A helical minibinder and its variants against diadenosine hexaphosphate hydrolase

Diadenosine hexaphosphate hydrolase is an enzyme that cleaves dinucleoside polyphosphates. The site considered here spans several strands and their loops, with aromatic, aliphatic and charged side chains on its surface.

Target sequence: MIEATSCGGVVIHRGKILTLYKSYRNRYEGWVLPKGTVEPGETHEQTALREVMEEAGVRATIVKYIGKSQYNFTVPEDVVFKEVHWYLMTADNYHSKPQREEFFVDSGYYKFHEIYHLLRFSNEKQIVERAYQEYLEMRSNGLWGKQHKYY

Starting binder, 90 residues: MTDAERLRSLFRAAAVLFSKTGGKHRLVKFIFNKMLDMFQMNGIPPSAVFFEDSPEVLRKAAEIYEILEEHFGGEVAEIMRLYEEAKRAQ

Here is the predicted structure of the unmutated complex.
């Protein structure tokens, strides 16, 4: 059994959502959420924050855990289990800088309805929708922007 | 050997090495996860790379190999070298 774990974030600033445009030779491209592989000695939260900083140039703060995406597949003589853990996050401004070494060629903060339709993957659309609903609930209750983690 | 066959060989090598190293070898982890990302972006289930010979799967596999070789050719070569060494040590 092979286990591969990644962590990422849905970063929201003033109701807009951070996304990255990934492109391999303009053949395989699309808007995606920042995420990456857990490194030795990291917690899932540390991984999510590091990957958001590395891929998008954003220093974010975790608000709460949203959930995970998972799938598995067979390779000869083994099974791979892949999962991604997602966190709702805040940022202090609209600055972003896509990491071109990882084929991110654009980035920015966009309205939920704009990016929901543009996101490449249905599982990421589902995660963004869940995160945005949490954001709206927290905002309506006066809890957004209090610099607290809510689990 | 076609580029689709080269991709299949690379993915087998990366999967075997990832398993043997417990996912802790930096280069193996990088290439294995890069391949998974490219399969996802291309819409190929990773198992299809091993078990399907449809023209569409083969074409996509060849394209992915071309991109990996262009951008990570040195890393690709090292993965294959490590794999061959691991086979001889058995």
């Amino acid at each position: 059994m092979i286990e591969a774990t990644s962590c990422g974030g849905v970063v929201i600033h003033r109701g807009k959502i951070l996304t990255l445009y990934k492109s391999y030779r303009n053949r395989y491209e699309g808007w995606v959420l920042p995420k990456g592989t857990v490194e030795p000695g990291e917690t899932h939260e540390q991984t999510a924050l590091r990957e958001v900083m590395e891929e998008a140039g954003v220093r974010a703060t975790i608000v709460k855990y949203i959930g995970k995406s998972q799938y598995n597949f067979t390779v000869p003589e083994d099974v791979v289990f892949k999962e991604v853990h997602w966190y709702l996050m805040t940022a202090d401004n609209y600055h972003s800088k896509p990491q071109r070494e990882e084929f991110f060629v654009d980035s920015g903060y966009y309205k939920f309805h704009e990016i929901y339709h543009l996101l490449r993957f249905s599982n990421e659309k589902q995660i963004v929708e869940r995160a945005y609903q949490e954001y709206l609930e927290m905002r309506s209750n006066g809890l957004w922007g209090k610099q607290h983690k809510y689990y | 050997m076609t580029d689709a066959e080269r991709l299949r060989s690379l993915f087998r090598a990366a999967a075997v090495l990832f398993s043997k190293t417990g996912g802790k070898h930096r280069l193996v982890k990088f290439i294995f996860n890069k391949m998974l990302d490219m399969f996802q972006m291309n819409g190929i289930p990773p198992s299809a790379v091993f078990f399907e010979d449809s023209p569409e799967v083969l074409r996509k596999a060849a394209e992915i190999y071309e991109i990996l070789e262009e951008h990570f050719g040195g890393e690709v070569a090292e993965i294959m070298r490590l794999y061959e060494e691991a086979k001889r040590a058995q």

All structures and effects on binding described here come from computation, not experiment. Each step mutates the template, the best design so far, and is compared with it.

The first step is K29A/M41R, in binder helix 2. Lys29 lies against the target's Thr37 and forms a salt bridge with Glu39, while Met41 touches Tyr28, Glu29 and Phe121 and makes a backbone hydrogen bond with Arg120. Computed binding goes down sharply, and no reliable bound arrangement emerges. Arginine may be repelled by the target's Lys22 and Arg120, though this step cannot separate the mutations.

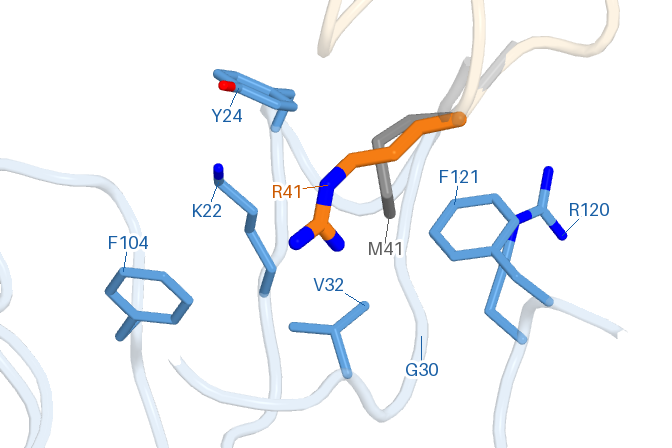
M41R overlaid on the template's pose near target Lys22, Arg120 and Phe121, with the old side chain gray, the new one orange and target residues blue. Throughout, dashed lines are the polar contacts of just the one model drawn; the text follows the consensus of the predictions, so the two can differ.

K29A/F72Y removes the same lysine and adds a hydroxyl to binder Phe72, which rests on target Phe103. The variant ranks far better and becomes the template. Tyr72 keeps that contact and hydrogen bonds to target Glu102. Ala29 has no lasting partner, but binder Arg26 takes over the bridge to Glu39. Either mutation could supply the gain, and M41R now looks the likelier cause of the earlier loss.

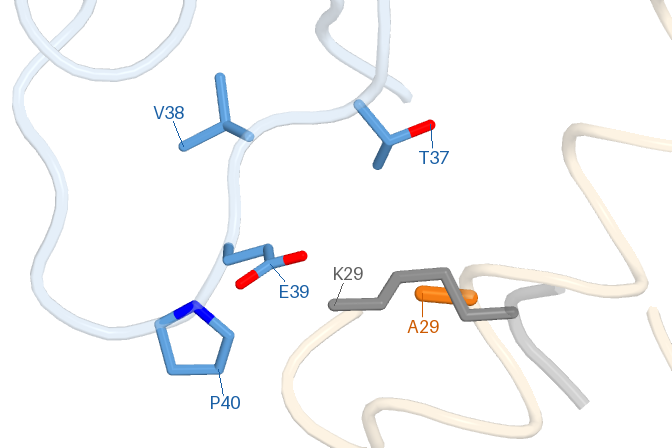
K29A beside target Thr37 and Glu39.

In K34R/F50V, the binder's lysine starts out paired with target Glu102, and its phenylalanine covers Val75 and Pro76. The pair is predicted to weaken binding. Arg34 keeps the bridge and bonds to target Tyr24 but sits near the positive Lys22, and binder Tyr72 loses its hydrogen bond. Val50 reaches only Pro76, so reduced nonpolar coverage may contribute.

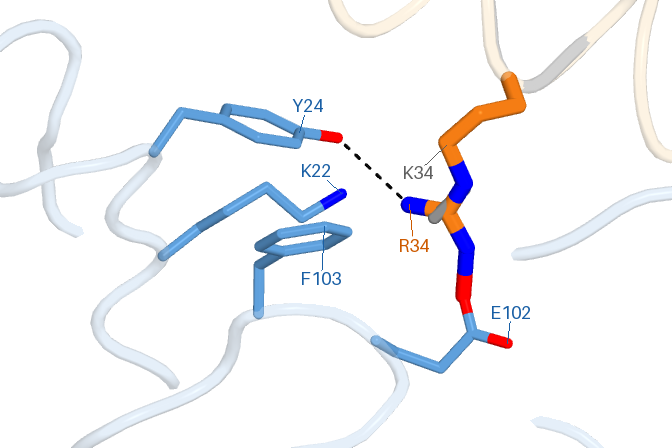
K34R among target Lys22, Tyr24 and Glu102.

F32Y/E63Q alters binder Phe32, which contacts target Val80, and binder Glu63, which pairs with Arg27 and hydrogen bonds to Tyr28. This ranks far worse. Tyr32 only grazes its nonpolar neighbours, while Gln63 holds Tyr28 but loses the salt bridge. Both a poorly accommodated hydroxyl and the missing charge are plausible costs.

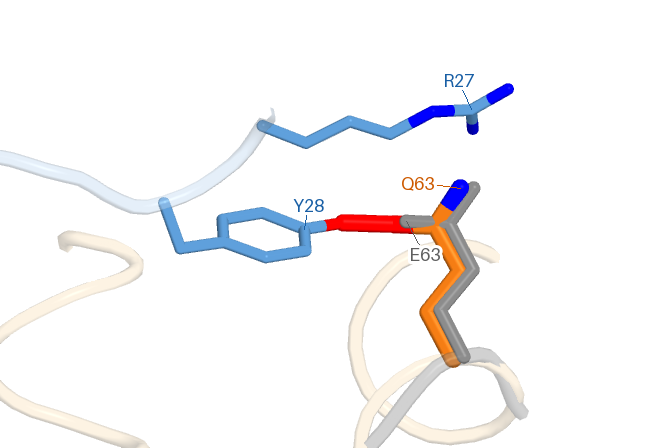
E63Q beside target Arg27 and Tyr28.

F18V/F32S replaces two binder rings: Phe18, lying along target Ile2, Glu3 and Ala4, and Phe32, on Val80. Computed binding goes down steeply. Val18 no longer reaches Ala4, Ser32 makes no stable contact, and binder Asp37 loses its bond to target Tyr24. Two large losses now share the removal of Phe32, suggesting that this patch favors a plain hydrophobic ring.

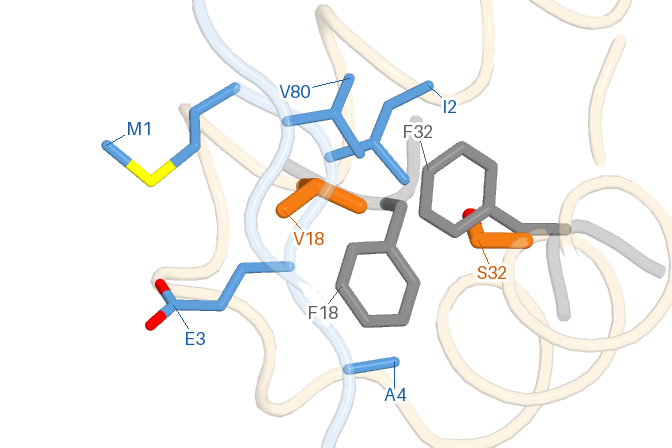
F18V/F32S with target Ile2, Glu3, Ala4 and Val80.

D37W replaces a binder aspartate that bridges target Lys22 and Lys35 and hydrogen bonds to Tyr24. It is predicted to weaken binding greatly. Tryptophan lies against Lys22, Tyr24 and Tyr28, but those polar bonds vanish and the binder's nearby Met41 and Asn42 lose contacts. Added surface apparently cannot replace a carboxylate between two lysines.

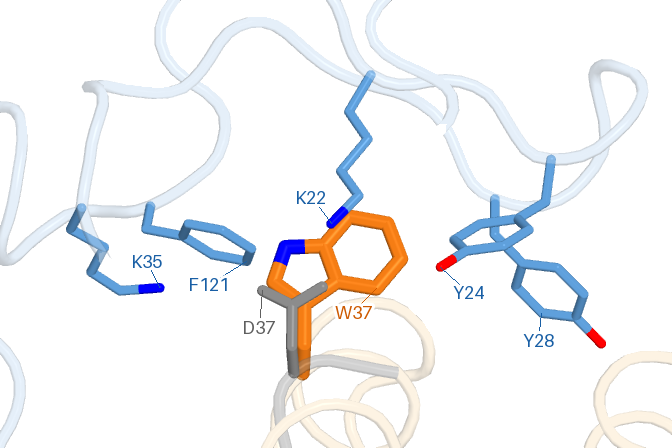
D37W among target Lys22, Tyr24, Tyr28 and Lys35.

F18M exchanges the binder ring over target Ile2, Glu3 and Ala4 for a flexible chain. Computed binding goes up, and the mutation joins the template. Met18 touches Ile2 and Ala4, and binder Phe32 now reaches both as well. The slimmer methionine probably lets that ring settle against the strand.

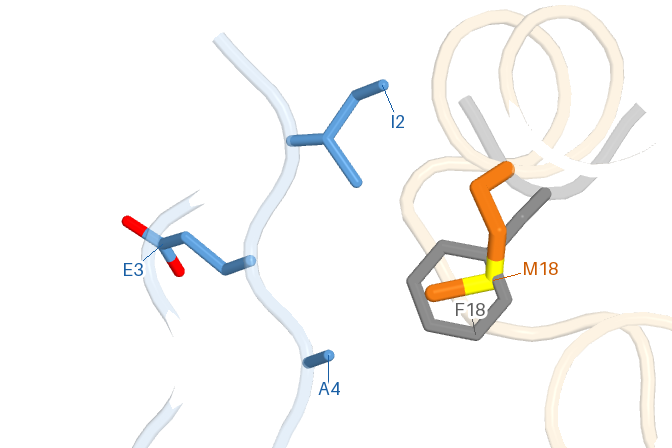
F18M beside target Ile2, Glu3 and Ala4.

R12L/L36S changes binder Arg12, which leans on target Pro76, and binder Leu36, which contacts Phe73 and Lys82. The result ranks far worse. Leu12 still meets Pro76, and Ser36 touches Phe73 and hydrogen bonds to Lys82, but binder Phe32 slips off Ala4. Lost hydrophobic bulk at position 36 is a reasonable suspect, although R12L is not cleared.

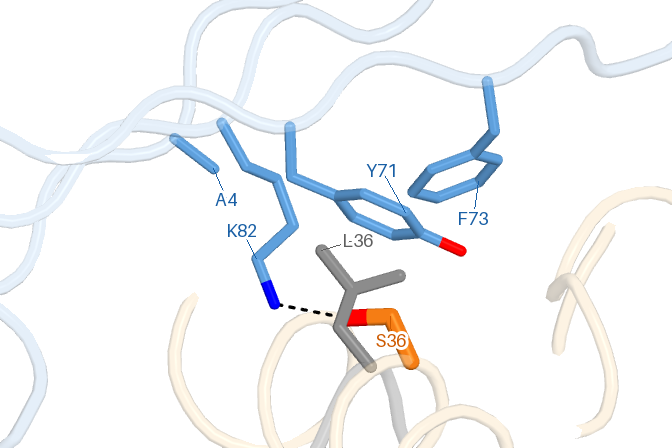
L36S among target Tyr71, Phe73 and Lys82.

N42F replaces a binder asparagine that touches and hydrogen bonds to target Tyr28. The mutation is predicted to strengthen binding and is carried forward. Phe42 lies against both Tyr24 and Tyr28, and contact among the aromatic rings seems to outweigh the lost bond, which water can also supply.

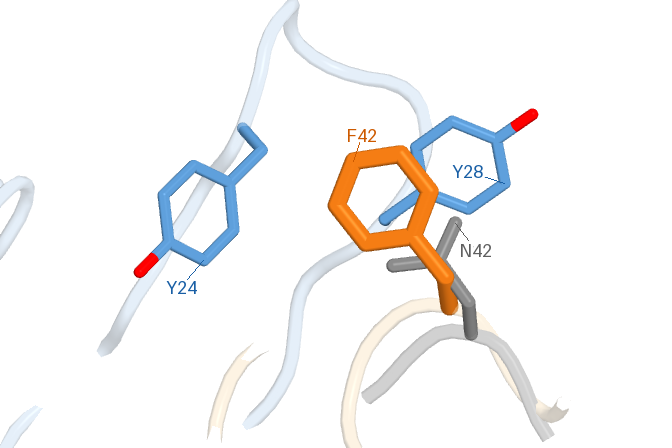
N42F beside target Tyr24 and Tyr28.

K60R, in binder helix 4, changes a lysine that also rests on target Tyr28. The ranking hardly moves, and the template stays. Arginine offers the same charge and the same contact, which probably explains the indifference.

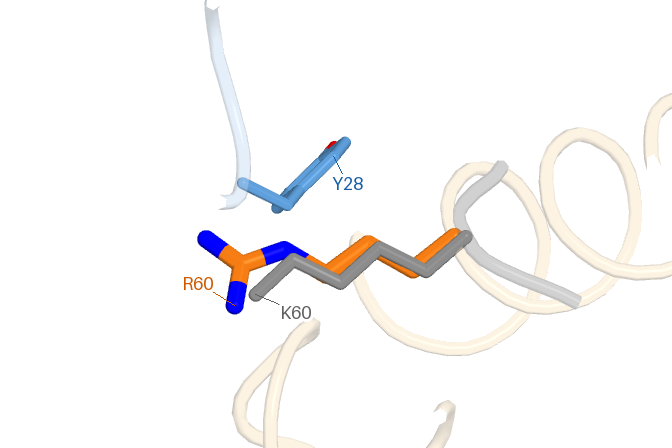
K60R beside target Tyr28.

S47N, in binder helix 3, enlarges a serine that only brushes target Phe73 and Thr74. Computed binding is essentially unchanged, so serine remains. Asparagine is just as loosely engaged, as might be expected at the rim of an interface.

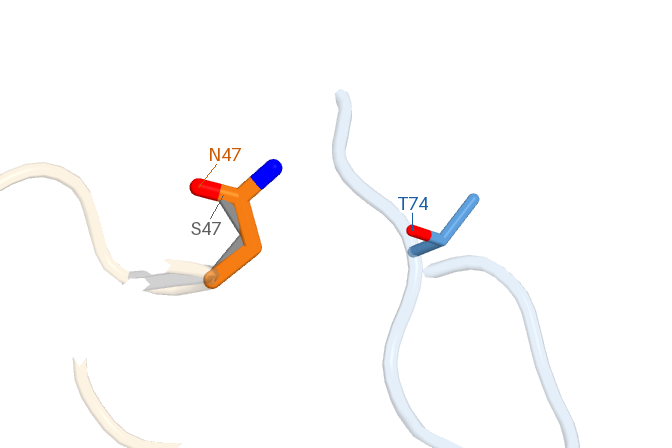
S47N near target Thr74.

F51T removes a binder ring that sits on target Pro76. The variant ranks about level with the template and is not adopted. Thr51 makes no persistent contact, while binder Ala15 gains one with target Val75. The ring may be dispensable because the binder's Phe50 and Arg12 also cover Pro76.

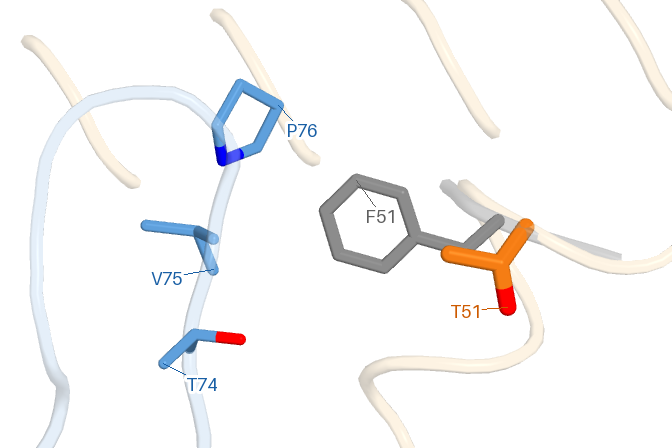
F51T near target Thr74, Val75 and Pro76.

L36M/M41Q returns to binder helix 2, where Leu36 meets target Phe73 and Lys82, and Met41 meets Lys22, Tyr24, Glu29 and Phe121. Computed binding goes down. Met36 extends to Tyr71 and Val80, while Gln41 bonds to the target backbone at Lys22 and Tyr28 but leaves Phe121. Burying an amide or ordering a flexible chain may cost more than these contacts return, but neither mutation is isolated.

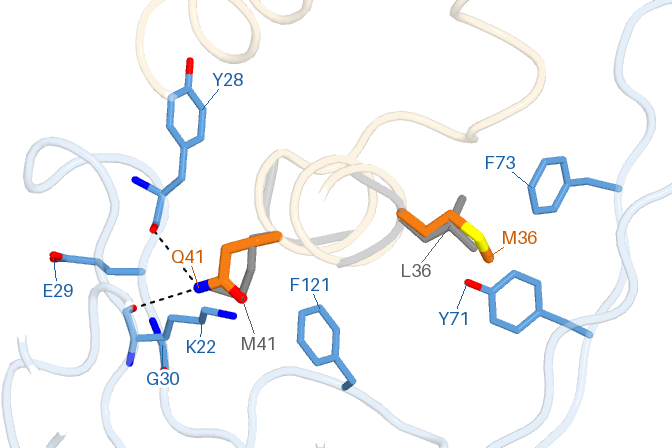
L36M/M41Q with target Lys22, Tyr28, Tyr71, Phe73 and Phe121.

M18V shortens the binder side chain over target Ile2 and Ala4. Predicted binding stays much the same, and the template keeps methionine. Val18 touches only Ile2, which appears sufficient. This tolerance points to F32S as the main liability in F18V/F32S.

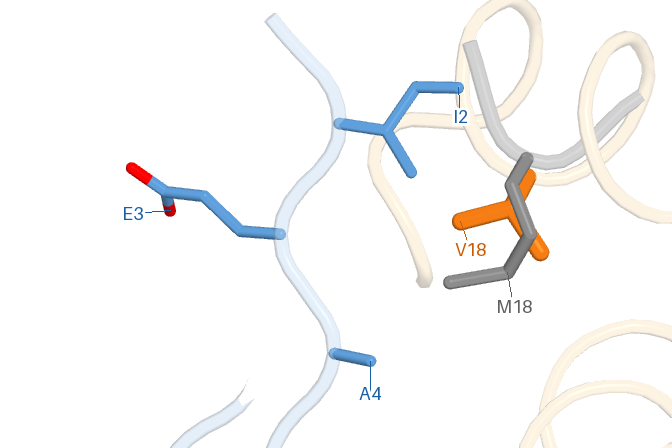
M18V beside target Ile2, Glu3 and Ala4.

M41D puts an acid where the binder's methionine touches target Lys22, Tyr24, Glu29 and Phe121. It ranks about the same and is not retained. Asp41 gives up Glu29 and Phe121 but forms a salt bridge with Lys22 and a hydrogen bond with Tyr24. Charge pairing seems to offset the lost packing, consistent with arginine being unwelcome here.

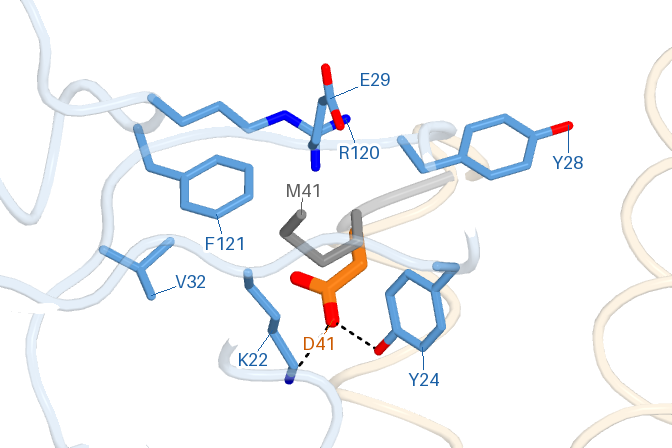
M41D among target Lys22, Tyr24, Arg120 and Phe121.

Q40A trims a binder glutamine lying against target Phe121. Computed binding holds steady, leaving the template as it is. Alanine still reaches the ring, so the amide probably adds little.

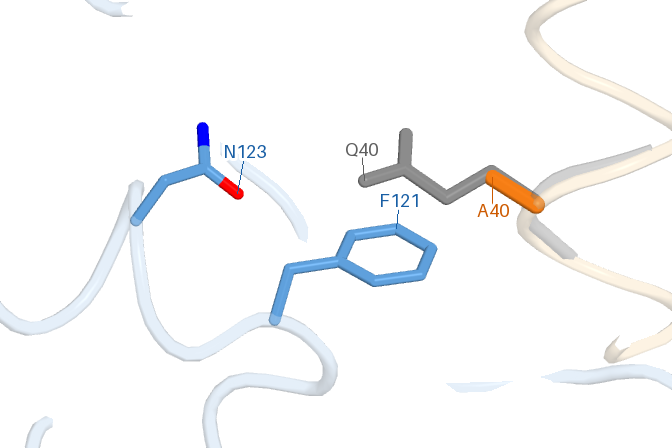
Q40A near target Phe121 and Asn123.

F30R/K34R alters binder Phe30, which skims target Thr37 and Glu102, and binder Lys34, which pairs with Glu102 close to Lys22. No appreciable change in binding is predicted, and neither mutation is kept. Arg30 only brushes Thr37 and Glu39, while Arg34 preserves the salt bridge. Arginine thus seems acceptable at position 34, making F50V the likelier cost in K34R/F50V.

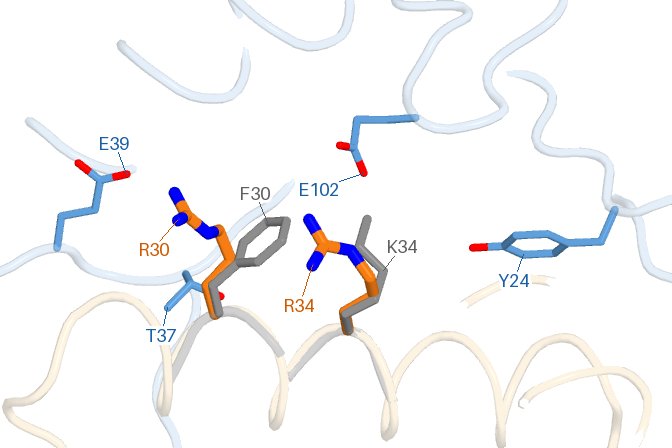
F30R/K34R with target Tyr24, Thr37, Glu39 and Glu102.

The best design overall carries F18M/K29A/N42F/F72Y and ranks far better than the start, with a confidently predicted interface.

Its sequence: MTDAERLRSLFRAAAVLMSKTGGKHRLVAFIFNKMLDMFQMFGIPPSAVFFEDSPEVLRKAAEIYEILEEHYGGEVAEIMRLYEEAKRAQ

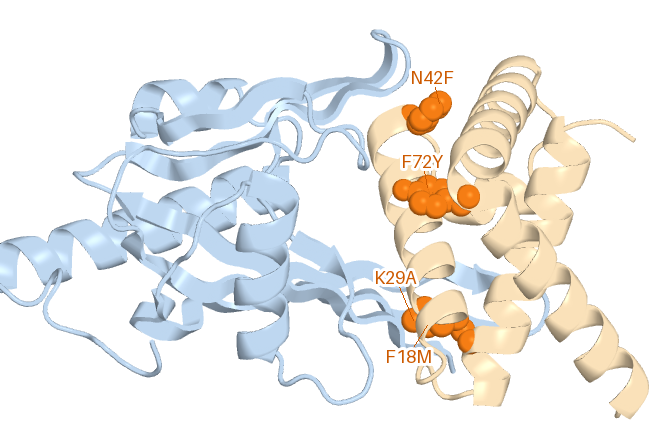
The final complex, with the target pale blue, the binder pale orange and side chains that differ from the start as orange spheres.

The predictions favor a binder whose helix 2 matches both the nonpolar and the charged parts of this site. Position 37 is best served by a small acid facing the target's lysines, and position 42 by an aromatic ring against Tyr24 and Tyr28. Paired mutations suggest, less directly, keeping binder Phe32 over target Ile2, Ala4 and Val80, Leu36 against Phe73, and, in helix 3, Phe50 across Val75 and Pro76. At binder position 18, an aliphatic side chain is preferred to phenylalanine. Ala29 and Tyr72 are favored together, with the tyrosine bonding to target Glu102 and binder Arg26 pairing with Glu39.

Binder position 41 accepts methionine or aspartate, and positions 30, 40, 47, 51 and 60 tolerate the substitutions tried. The predictions argue against a bulky ring in place of Asp37 and, more tentatively, against a positive charge at 41, polar side chains at 32 or 36, and a smaller residue at 50.